# Tuning a minibinder against a COQ10 START domain

Our target is the Coenzyme Q-binding protein COQ10 START domain-containing protein.

Target sequence: MKRYFEHHVPHLPDRMFALVADLEAYPRFIPNCKAMSVRGENGSPNVRYAKMTLSFGPVTQAYTSKVTLDPAARTISAKATDGPFAYLDSVWSFEPEGMGTRIRFEIDFKISNPLIAAVAEPAFAAKQQEILDAFVEEADRRYGD

Starting minibinder: SRDERDVEAFFDLLGRKARRLSPELYRRMLRLREAYKGWSPERKRRFAALARFFKALVEDVDQ

Co-folded model of the target and the binder:
């Protein structure tokens, strides 16, 4: 299932890139993100392995993504390496627009169990809008009005 | 067991959603519910964990 989101923010592209790259901060503002554990890769300064723990009350699920930071292109891509997904691939991009940024978020995912997928994929997709909104709100908080 | 109750609650959710989506999905749900009965204990436990999580996700979004 593919979803695409875009939104204009009055913050510079490098600032938006830095916010989304701040993986360890996610539990403070991303909905249902209980924890984030991040490690680097030797010899690859722009690669991170991020284990995200999602929660709904006492019920949790975790997955690890390989995150690639591309500061020159101002993109952040992620590919899940485990968890309940057959695949979970995403790309953030941050394009200059006026004095601010056109943020773009594309996600393509598939839940491994096809009957769980049929029911849960629409709900998971709806959560992605909440995540975009959370980043916009955090940007406003960090970088001003 | 707890896992059995949680899996049944998930199948009930699936049945309600599948009825609105398509007859084919509903029939597949019924086949999965039967197949589950024959799964190993380990496979049943793994499915129960996923069922609990995704049921909670769906209910959170529906709220």

Every structure and outcome we discuss is computed, so the verdicts reflect predicted interfaces and not measured affinities.

## Round 1

We begin by changing the binder's arginine 28 to phenylalanine and phenylalanine 53 to tryptophan. Arg28 rests on the target's Leu115, while Phe53, in the binder's third helix, covers the target's Leu54, Phe56, Val59, Thr60 and Gln61.

The variant ranks far lower than the starting design, which remains the parent sequence. Phe28 adds the target's Pro114, but Trp53 loses Thr60, and the binder's Phe47 and Val61 each lose a contact. The larger ring may unseat the helix, though we cannot separate the two changes.

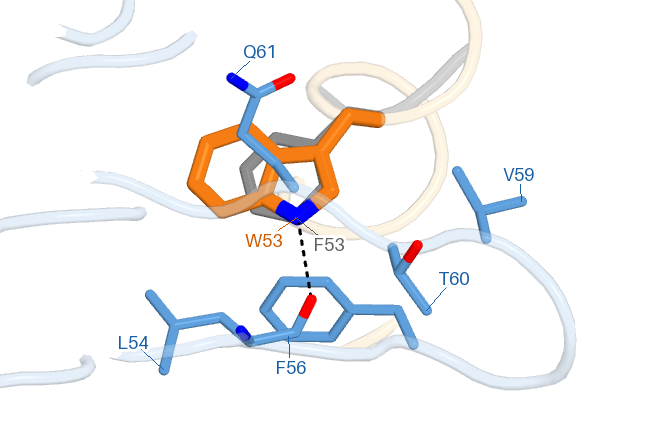
Phenylalanine 53 to tryptophan beside target Leu54, Phe56, Val59, Thr60 and Gln61, with the old side chain gray, the new one orange and target residues blue. The close-ups each come from a single predicted structure, whose polar contacts are dashed; the description keeps to bonds found in a majority of the models.

## Round 2

In the binder's first helix, we change leucine 14 to tyrosine and lysine 17 to leucine. Both originals touch the target's Val119, and Leu14 also meets Leu115.

This pair underperforms in silico and is dropped. Yet those contacts survive, and Tyr14 adds a hydrogen bond to the backbone of target Leu115. The contacts leave the decline unexplained.

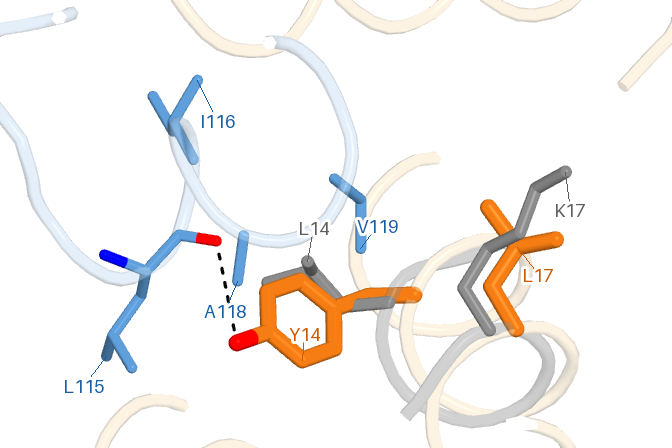
Leucine 14 to tyrosine and lysine 17 to leucine, near target Leu115, Ile116, Ala118 and Val119.

## Round 3

Next come phenylalanine 10 to lysine, leucine 14 to phenylalanine, alanine 56 to isoleucine and valine 61 to phenylalanine. On the target, Phe10 touches Ile116, Leu14 touches Leu115 and Val119, Ala56 touches Phe56, and Val61 touches Ala123 and Lys127.

The set is computed to be strongly unfavorable, with no reliable bound arrangement. Placing a charge against a hydrocarbon surface while enlarging three other side chains plausibly spoils the fit.

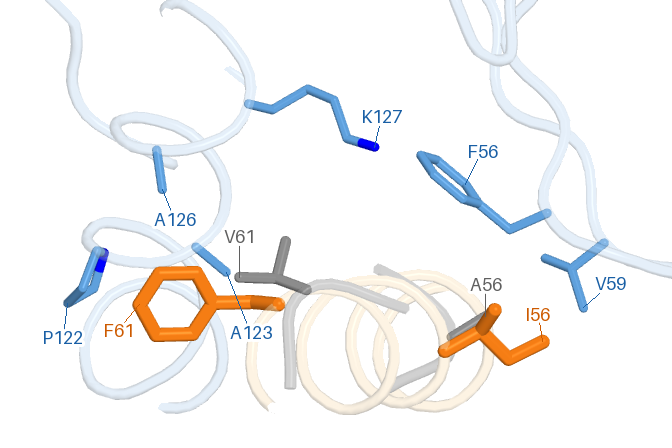
Valine 61 to phenylalanine and alanine 56 to isoleucine, with target Phe56, Val59, Pro122, Ala123, Ala126 and Lys127.

## Round 4

Within the binder's third helix, we change phenylalanine 53 to valine, phenylalanine 54 to tryptophan, valine 58 to asparagine and aspartate 60 to valine. Phe53 covers the target's strand residues, and Phe54 sits among its Pro84, Ile111, Ile116 and Ala120. Val58 meets target Val119 and Ala120, while Asp60 lies on Phe56 and forms a salt bridge with Lys127.

The result is far inferior by the score, and the model cannot place the binder confidently. Resizing both rings, making a hydrophobic contact polar and removing the salt bridge could each contribute.

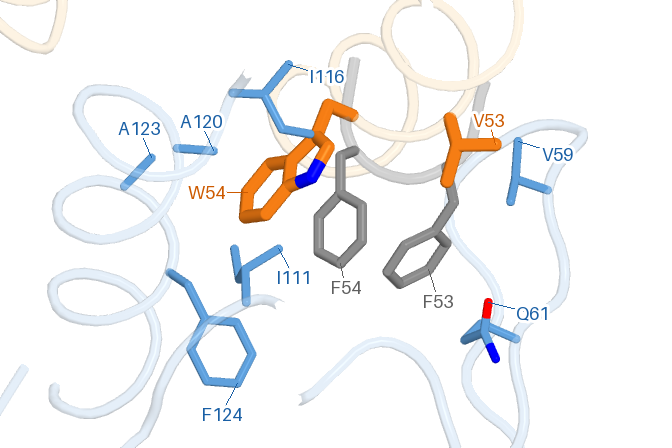
Phenylalanine 54 to tryptophan and phenylalanine 53 to valine, among target Val59, Gln61, Ile111, Ile116, Ala120, Ala123 and Phe124.

## Round 5

Now we try phenylalanine 10 to tryptophan, arginine 28 to glutamine, arginine 52 to glutamine and leucine 57 to valine. The first two originals touch the target's Ile116 and Leu115, respectively. Arg52 grazes its Val59, and Leu57 reaches its Phe56, Phe124 and Lys127.

These changes are predicted to impair binding. Trp10 adds target Val119, Gln28 keeps Leu115, and Gln52 settles on Val59. Val57, however, trades Phe124 and Lys127 for Ala123, so the shorter side chain may leave a gap.

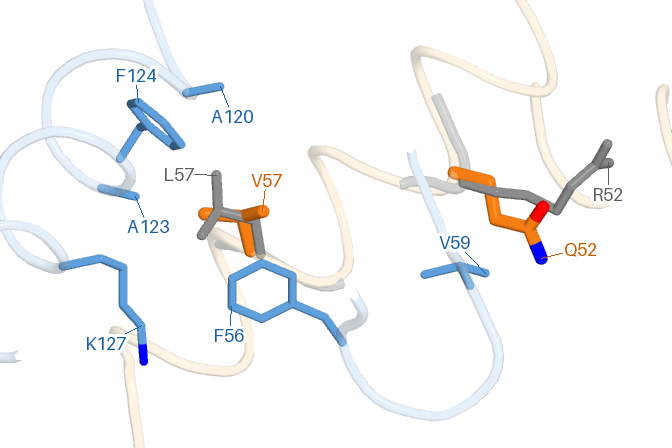
Leucine 57 to valine and arginine 52 to glutamine, with target Phe56, Val59, Ala120, Ala123, Phe124 and Lys127.

## Round 6

Here we change phenylalanine 10 to isoleucine, leucine 14 to valine and phenylalanine 47 to histidine. Both phenylalanines lean on the target's Ile116, and the leucine on its Leu115 and Val119.

The variant ranks lower. Val14 keeps its partners, and His47 keeps Ile116 while hydrogen-bonding to target Asn113, but Ile10 hardly reaches Ile116. Thinner hydrophobic coverage may outweigh the new bond.

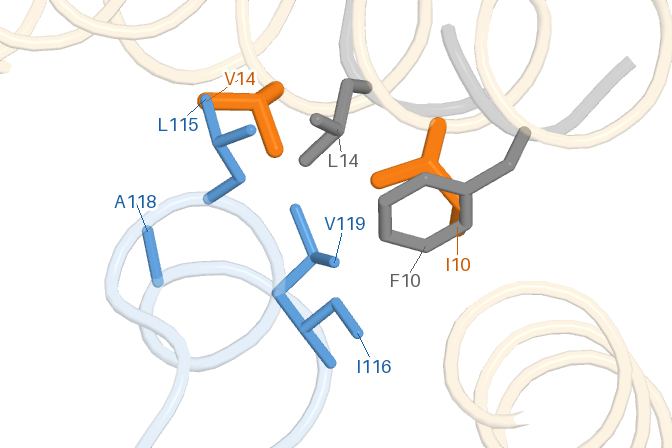
Leucine 14 to valine and phenylalanine 10 to isoleucine, beside target Leu115, Ile116, Ala118 and Val119.

## Round 7

Consider lysine 17 to glutamate with phenylalanine 53 to leucine. The lysine lies against the target's Val119, and the phenylalanine spans its strand residues from Leu54 to Gln61.

The pair is inferior by the score, so the starting design is still our parent sequence. Glu17 keeps Val119, while Leu53 gains target Pro84 but loses Leu54 and Thr60. A flat ring may cover this surface better, although the charge reversal could also matter.

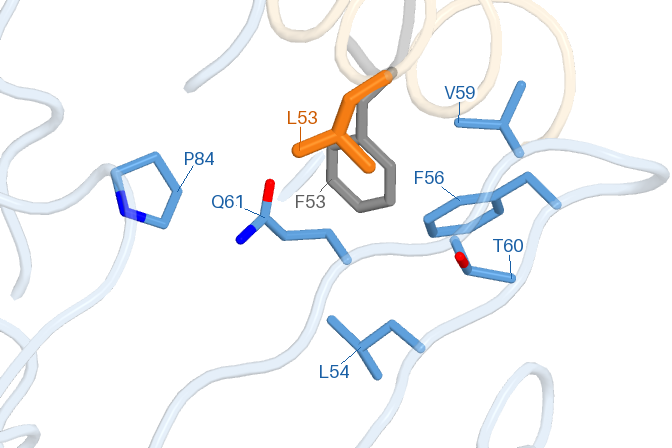
Phenylalanine 53 to leucine, with target Leu54, Phe56, Val59, Thr60, Gln61 and Pro84.

## Round 8

We change phenylalanine 54 to valine, valine 58 to leucine and valine 61 to lysine. Phe54 nestles among the target's Pro84, Ile111, Ile116 and Ala120. The valines follow the target helix, Val58 at Val119 and Ala120, and Val61 at Ala123 and Lys127.

This design underperforms badly in silico, yielding no trustworthy complex. Removing the ring could leave a cavity, leucine could crowd the helix, and the new lysine could repel target Lys127.

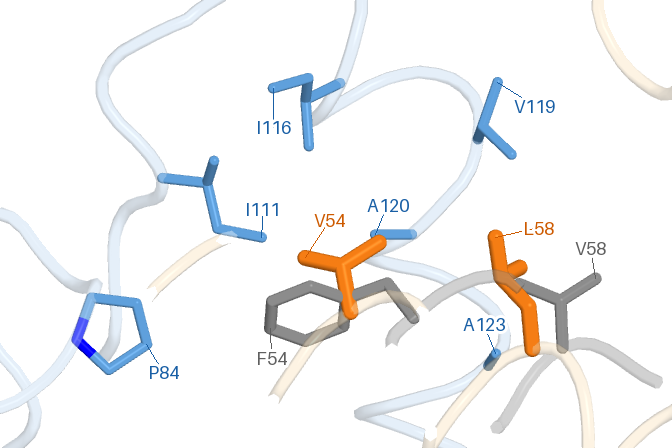
Phenylalanine 54 to valine and valine 58 to leucine, near target Pro84, Ile111, Ile116, Val119, Ala120 and Ala123.

## Round 9

Now take leucine 32 to isoleucine and leucine 50 to glutamate. Leu32, in the binder's second helix, touches the target's Leu115, while Leu50 only skims its Gln61, Pro84 and Ile116.

The pair is predicted to improve binding and gives us a new parent sequence. Ile32 keeps Leu115, and Glu50 settles against Pro84. The binder's Phe47, Arg52 and Val58 also gain contacts with target Asn113, Val59 and Ala123, respectively. Glutamate may rest its methylene groups on the proline with its charge in water, though either change could deserve the credit.

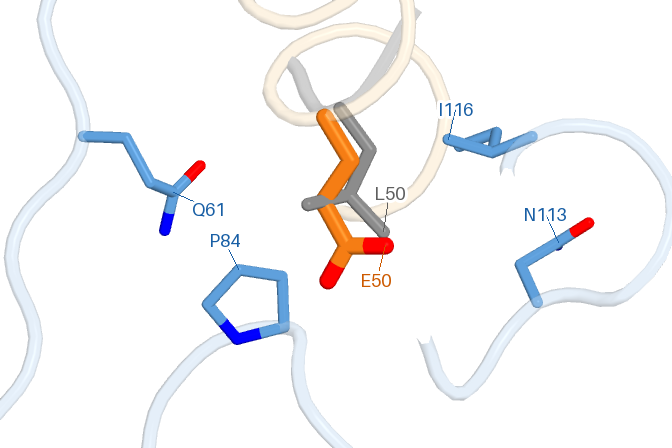
Leucine 50 to glutamate, with target Gln61, Pro84, Asn113 and Ile116.

## Round 10

On this parent sequence, we change isoleucine 32 to leucine and aspartate 60 to glutamate. Ile32 touches the target's Leu115. Asp60 rests on its Phe56 and pairs with Lys127, but also lies near the like charge of target Glu130.

The variant ranks lower and is set aside. Leu32 keeps Leu115, and Glu60 keeps Phe56 and the salt bridge without the close approach to Glu130. Contact with target Ala123 passes from the binder's Val58 to Leu57. None of this clearly explains the result.

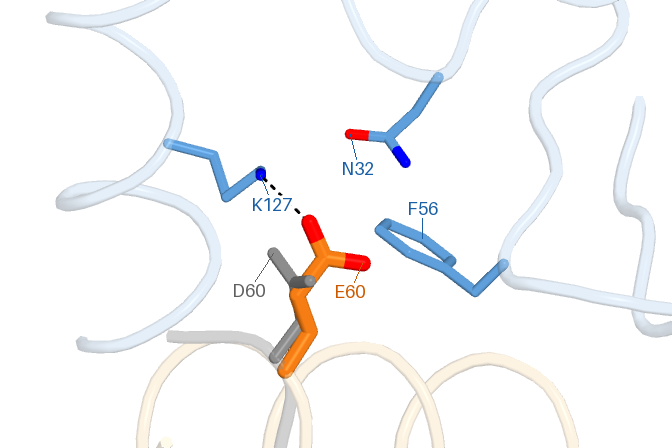
Aspartate 60 to glutamate, beside target Asn32, Phe56 and Lys127.

## Round 11

Next we change alanine 51 to serine, phenylalanine 53 to leucine, phenylalanine 54 to tyrosine and aspartate 60 to glutamine. Ala51 brushes the target's Ile116, Phe53 covers its strands, Phe54 sits between its loops and helix, and Asp60 pairs with its Lys127.

The combination is computed to be very unfavorable, and no dependable pose emerges. New hydroxyl groups in a hydrophobic setting may be costly, as may losing a ring and the salt bridge.

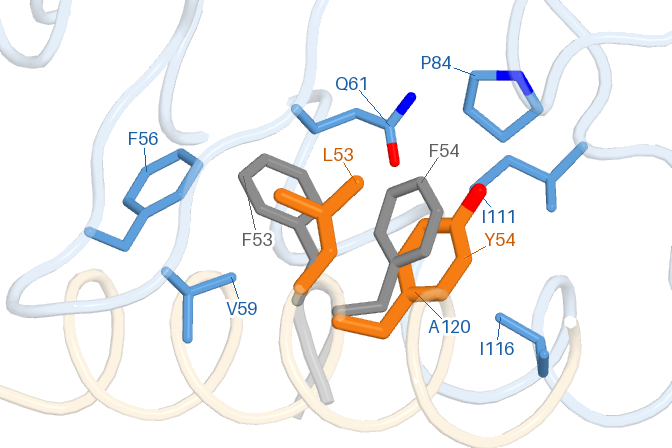
Phenylalanine 54 to tyrosine and phenylalanine 53 to leucine, among target Phe56, Val59, Gln61, Pro84, Ile111, Ile116 and Ala120.

## Round 12

We try methionine 29 to lysine, alanine 51 to valine, arginine 52 to lysine and alanine 56 to valine. Met29 and Ala51 graze the target's Leu115 and Ile116, respectively, while Arg52 touches its Val59 and Ala56 its Phe56.

The design underperforms the parent sequence in silico. Lys29 and Lys52 behave much like their predecessors, and Val56 moves from Phe56 to Val59. Val51 now presses on Ile116, while the binder's Phe47 loses both Ile116 and Asn113. The added bulk may displace useful packing.

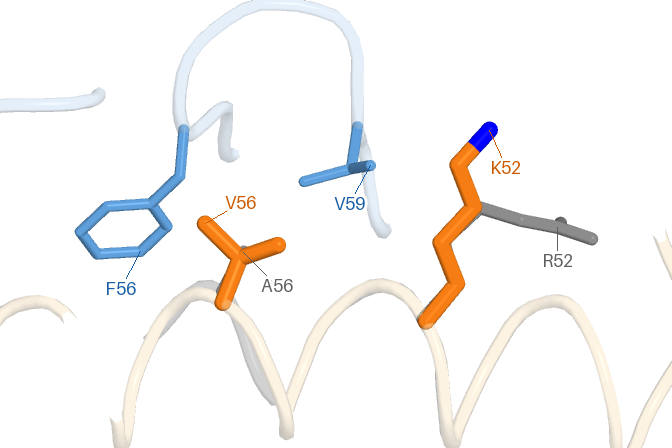
Alanine 56 to valine and arginine 52 to lysine, with target Phe56 and Val59.

## Round 13

Here the changes are glutamate 50 to tyrosine and valine 61 to aspartate. Glu50 lies on the target's Pro84, and Val61 on its Ala123 and Lys127.

The pair is predicted to impair binding. Tyr50 keeps Pro84, adds target Gln61 and hydrogen-bonds to the backbone of target Gly83. Asp61 retains only Ala123 and forms no salt bridge with Lys127. An unpaired charge against alanine may cost more than the tyrosine gains.

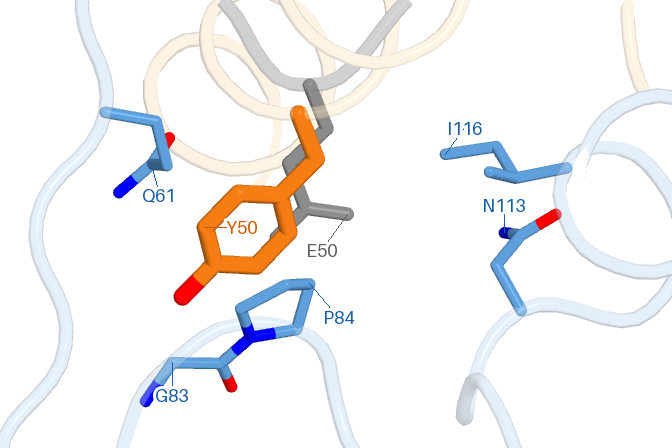
Glutamate 50 to tyrosine, near target Gln61, Gly83, Pro84, Asn113 and Ile116.

## Round 14

We change methionine 29 to isoleucine, arginine 46 to tyrosine, glutamate 50 to isoleucine and valine 58 to phenylalanine. Met29 brushes the target's Leu115, and Arg46 has no consistent partner. Glu50 touches target Pro84, while Val58 faces Ala120 and Ala123.

This variant ranks far lower, with its position on the target uncertain. One suspect is the binder's Phe58, since a helix face made of alanines suits close approach and may leave no room for a ring.

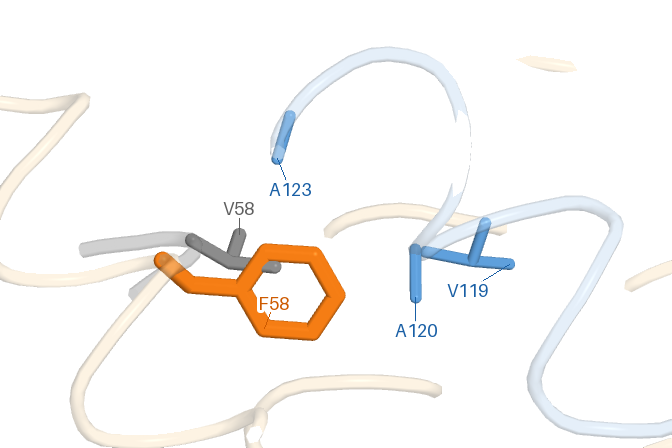
Valine 58 to phenylalanine, facing target Val119, Ala120 and Ala123.

## Round 15

Now come leucine 14 to aspartate, lysine 17 to histidine, glutamate 50 to phenylalanine and arginine 52 to glutamate. On the target, Leu14 meets Leu115 and Val119, Lys17 meets Val119, Glu50 meets Pro84, and Arg52 meets Val59.

By the score, the design is greatly inferior, and no convincing complex is predicted. A carboxylate against leucine and valine is a plausible liability, though the other changes may contribute.

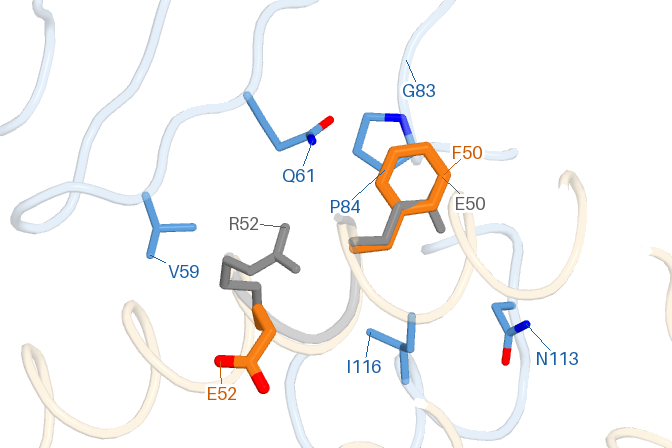
Glutamate 50 to phenylalanine and arginine 52 to glutamate, with target Val59, Gln61, Gly83, Pro84, Asn113 and Ile116.

## Round 16

Still working from the round 9 design, we change methionine 29 to tyrosine, isoleucine 32 to leucine and alanine 49 to arginine. Met29 grazes the target's Leu115, Ile32 rests on it, and Ala49 skims target Gln61.

The variant outperforms the parent sequence in silico and replaces it. Tyr29 now packs against Leu115, while Leu32 and Arg49 make only glancing contact. The binder's Leu14, Leu25 and Arg28 gain target Ile116, Leu115 and Pro114, respectively, although its Arg52 and Phe53 lose Val59, and its Phe47 loses Asn113. Fuller coverage of the start of the target helix may explain the gain.

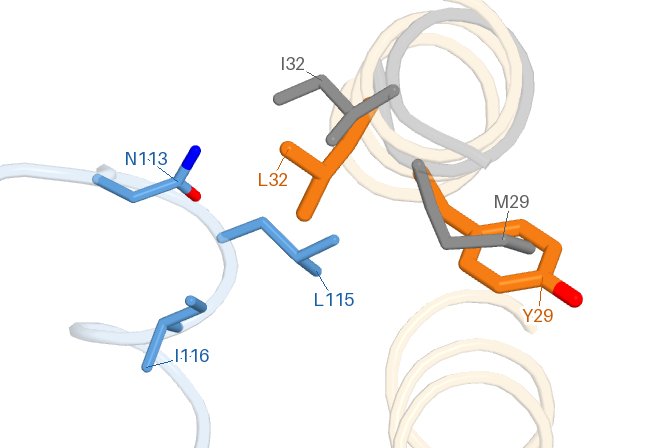
Isoleucine 32 to leucine and methionine 29 to tyrosine, beside target Asn113, Leu115 and Ile116.

## Round 17

We change leucine 21 to methionine, arginine 28 to glutamate, aspartate 60 to glutamate and aspartate 62 to glutamate. Leu21 brushes the target's Ala118 and Val119, and Arg28 touches its Pro114. Asp60 contacts target Phe56 and Lys127, close to Glu130, while Asp62 has no steady partner.

The set is computed to be favorable and is carried forward. Met21 settles on Ala118, Glu28 keeps Pro114, Glu62 stays free, and the binder's Leu32 gains target Ile116. Glu60 keeps Phe56 and the salt bridge and adds a hydrogen bond to target Asn32. Its reach may help, but it lacked that bond in round 10, where the design ranked lower, so any benefit seems to depend on context.

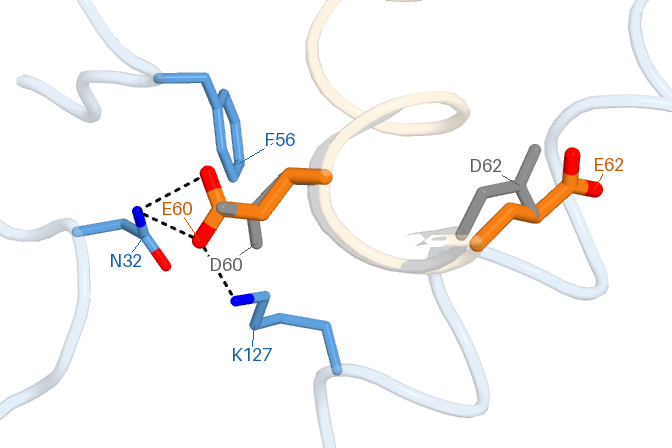
Aspartate 60 to glutamate and aspartate 62 to glutamate, with target Asn32, Phe56 and Lys127.

## What this target wants

The round 17 design is our overall best, ranking far higher than the start, with a confidently predicted interface. It carries Met21, Glu28, Tyr29, Arg49, Glu50, Glu60 and Glu62, and position 32 is leucine again.

Final sequence: SRDERDVEAFFDLLGRKARRMSPELYREYLRLREAYKGWSPERKRRFAREARFFKALVEEVEQ

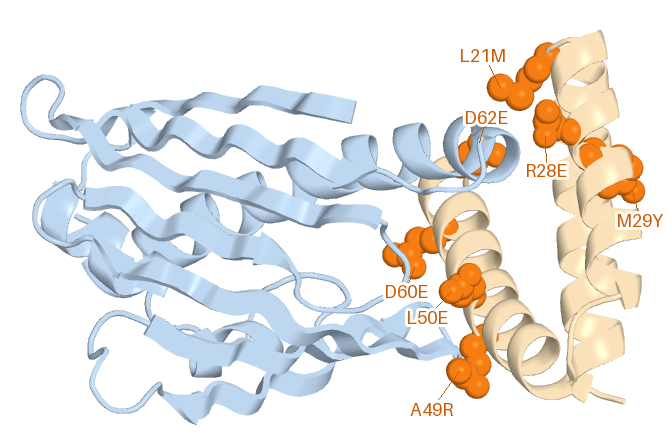
The whole final complex, with the target pale blue, the binder pale orange and side chains that differ from the start as orange spheres.

Because changes always came in groups, our lessons about single positions are inferences. The predictions favor keeping the hydrophobic center of the binder's third helix. Phe53 covers the target's strands, Phe54 sits among its Pro84, Phe85, Ile111, Ile116 and Ala120, and Leu57 reaches its Phe56 and Phe124. Small side chains suit the neighboring positions, with the binder's Ala56 against the strands and its Val58 and Val61 along the target helix.

They also favor surrounding the target's Leu115, Ile116 and Val119 with hydrophobic and aromatic side chains, here the binder's Phe10, Leu14, Leu25, Tyr29, Leu32 and Phe47, with Met21 on target Ala118. Acidic residues appear to suit the edges, with Glu50 on target Pro84 and Glu60 pairing with target Lys127.

The predictions argue against replacing the binder's Phe53 or Phe54, shortening Leu57, enlarging Ala56 or Val58, and putting charges at positions 10, 14 or 61. An extra hydrogen bond is no guarantee either, since several designs gain one and still rank lower.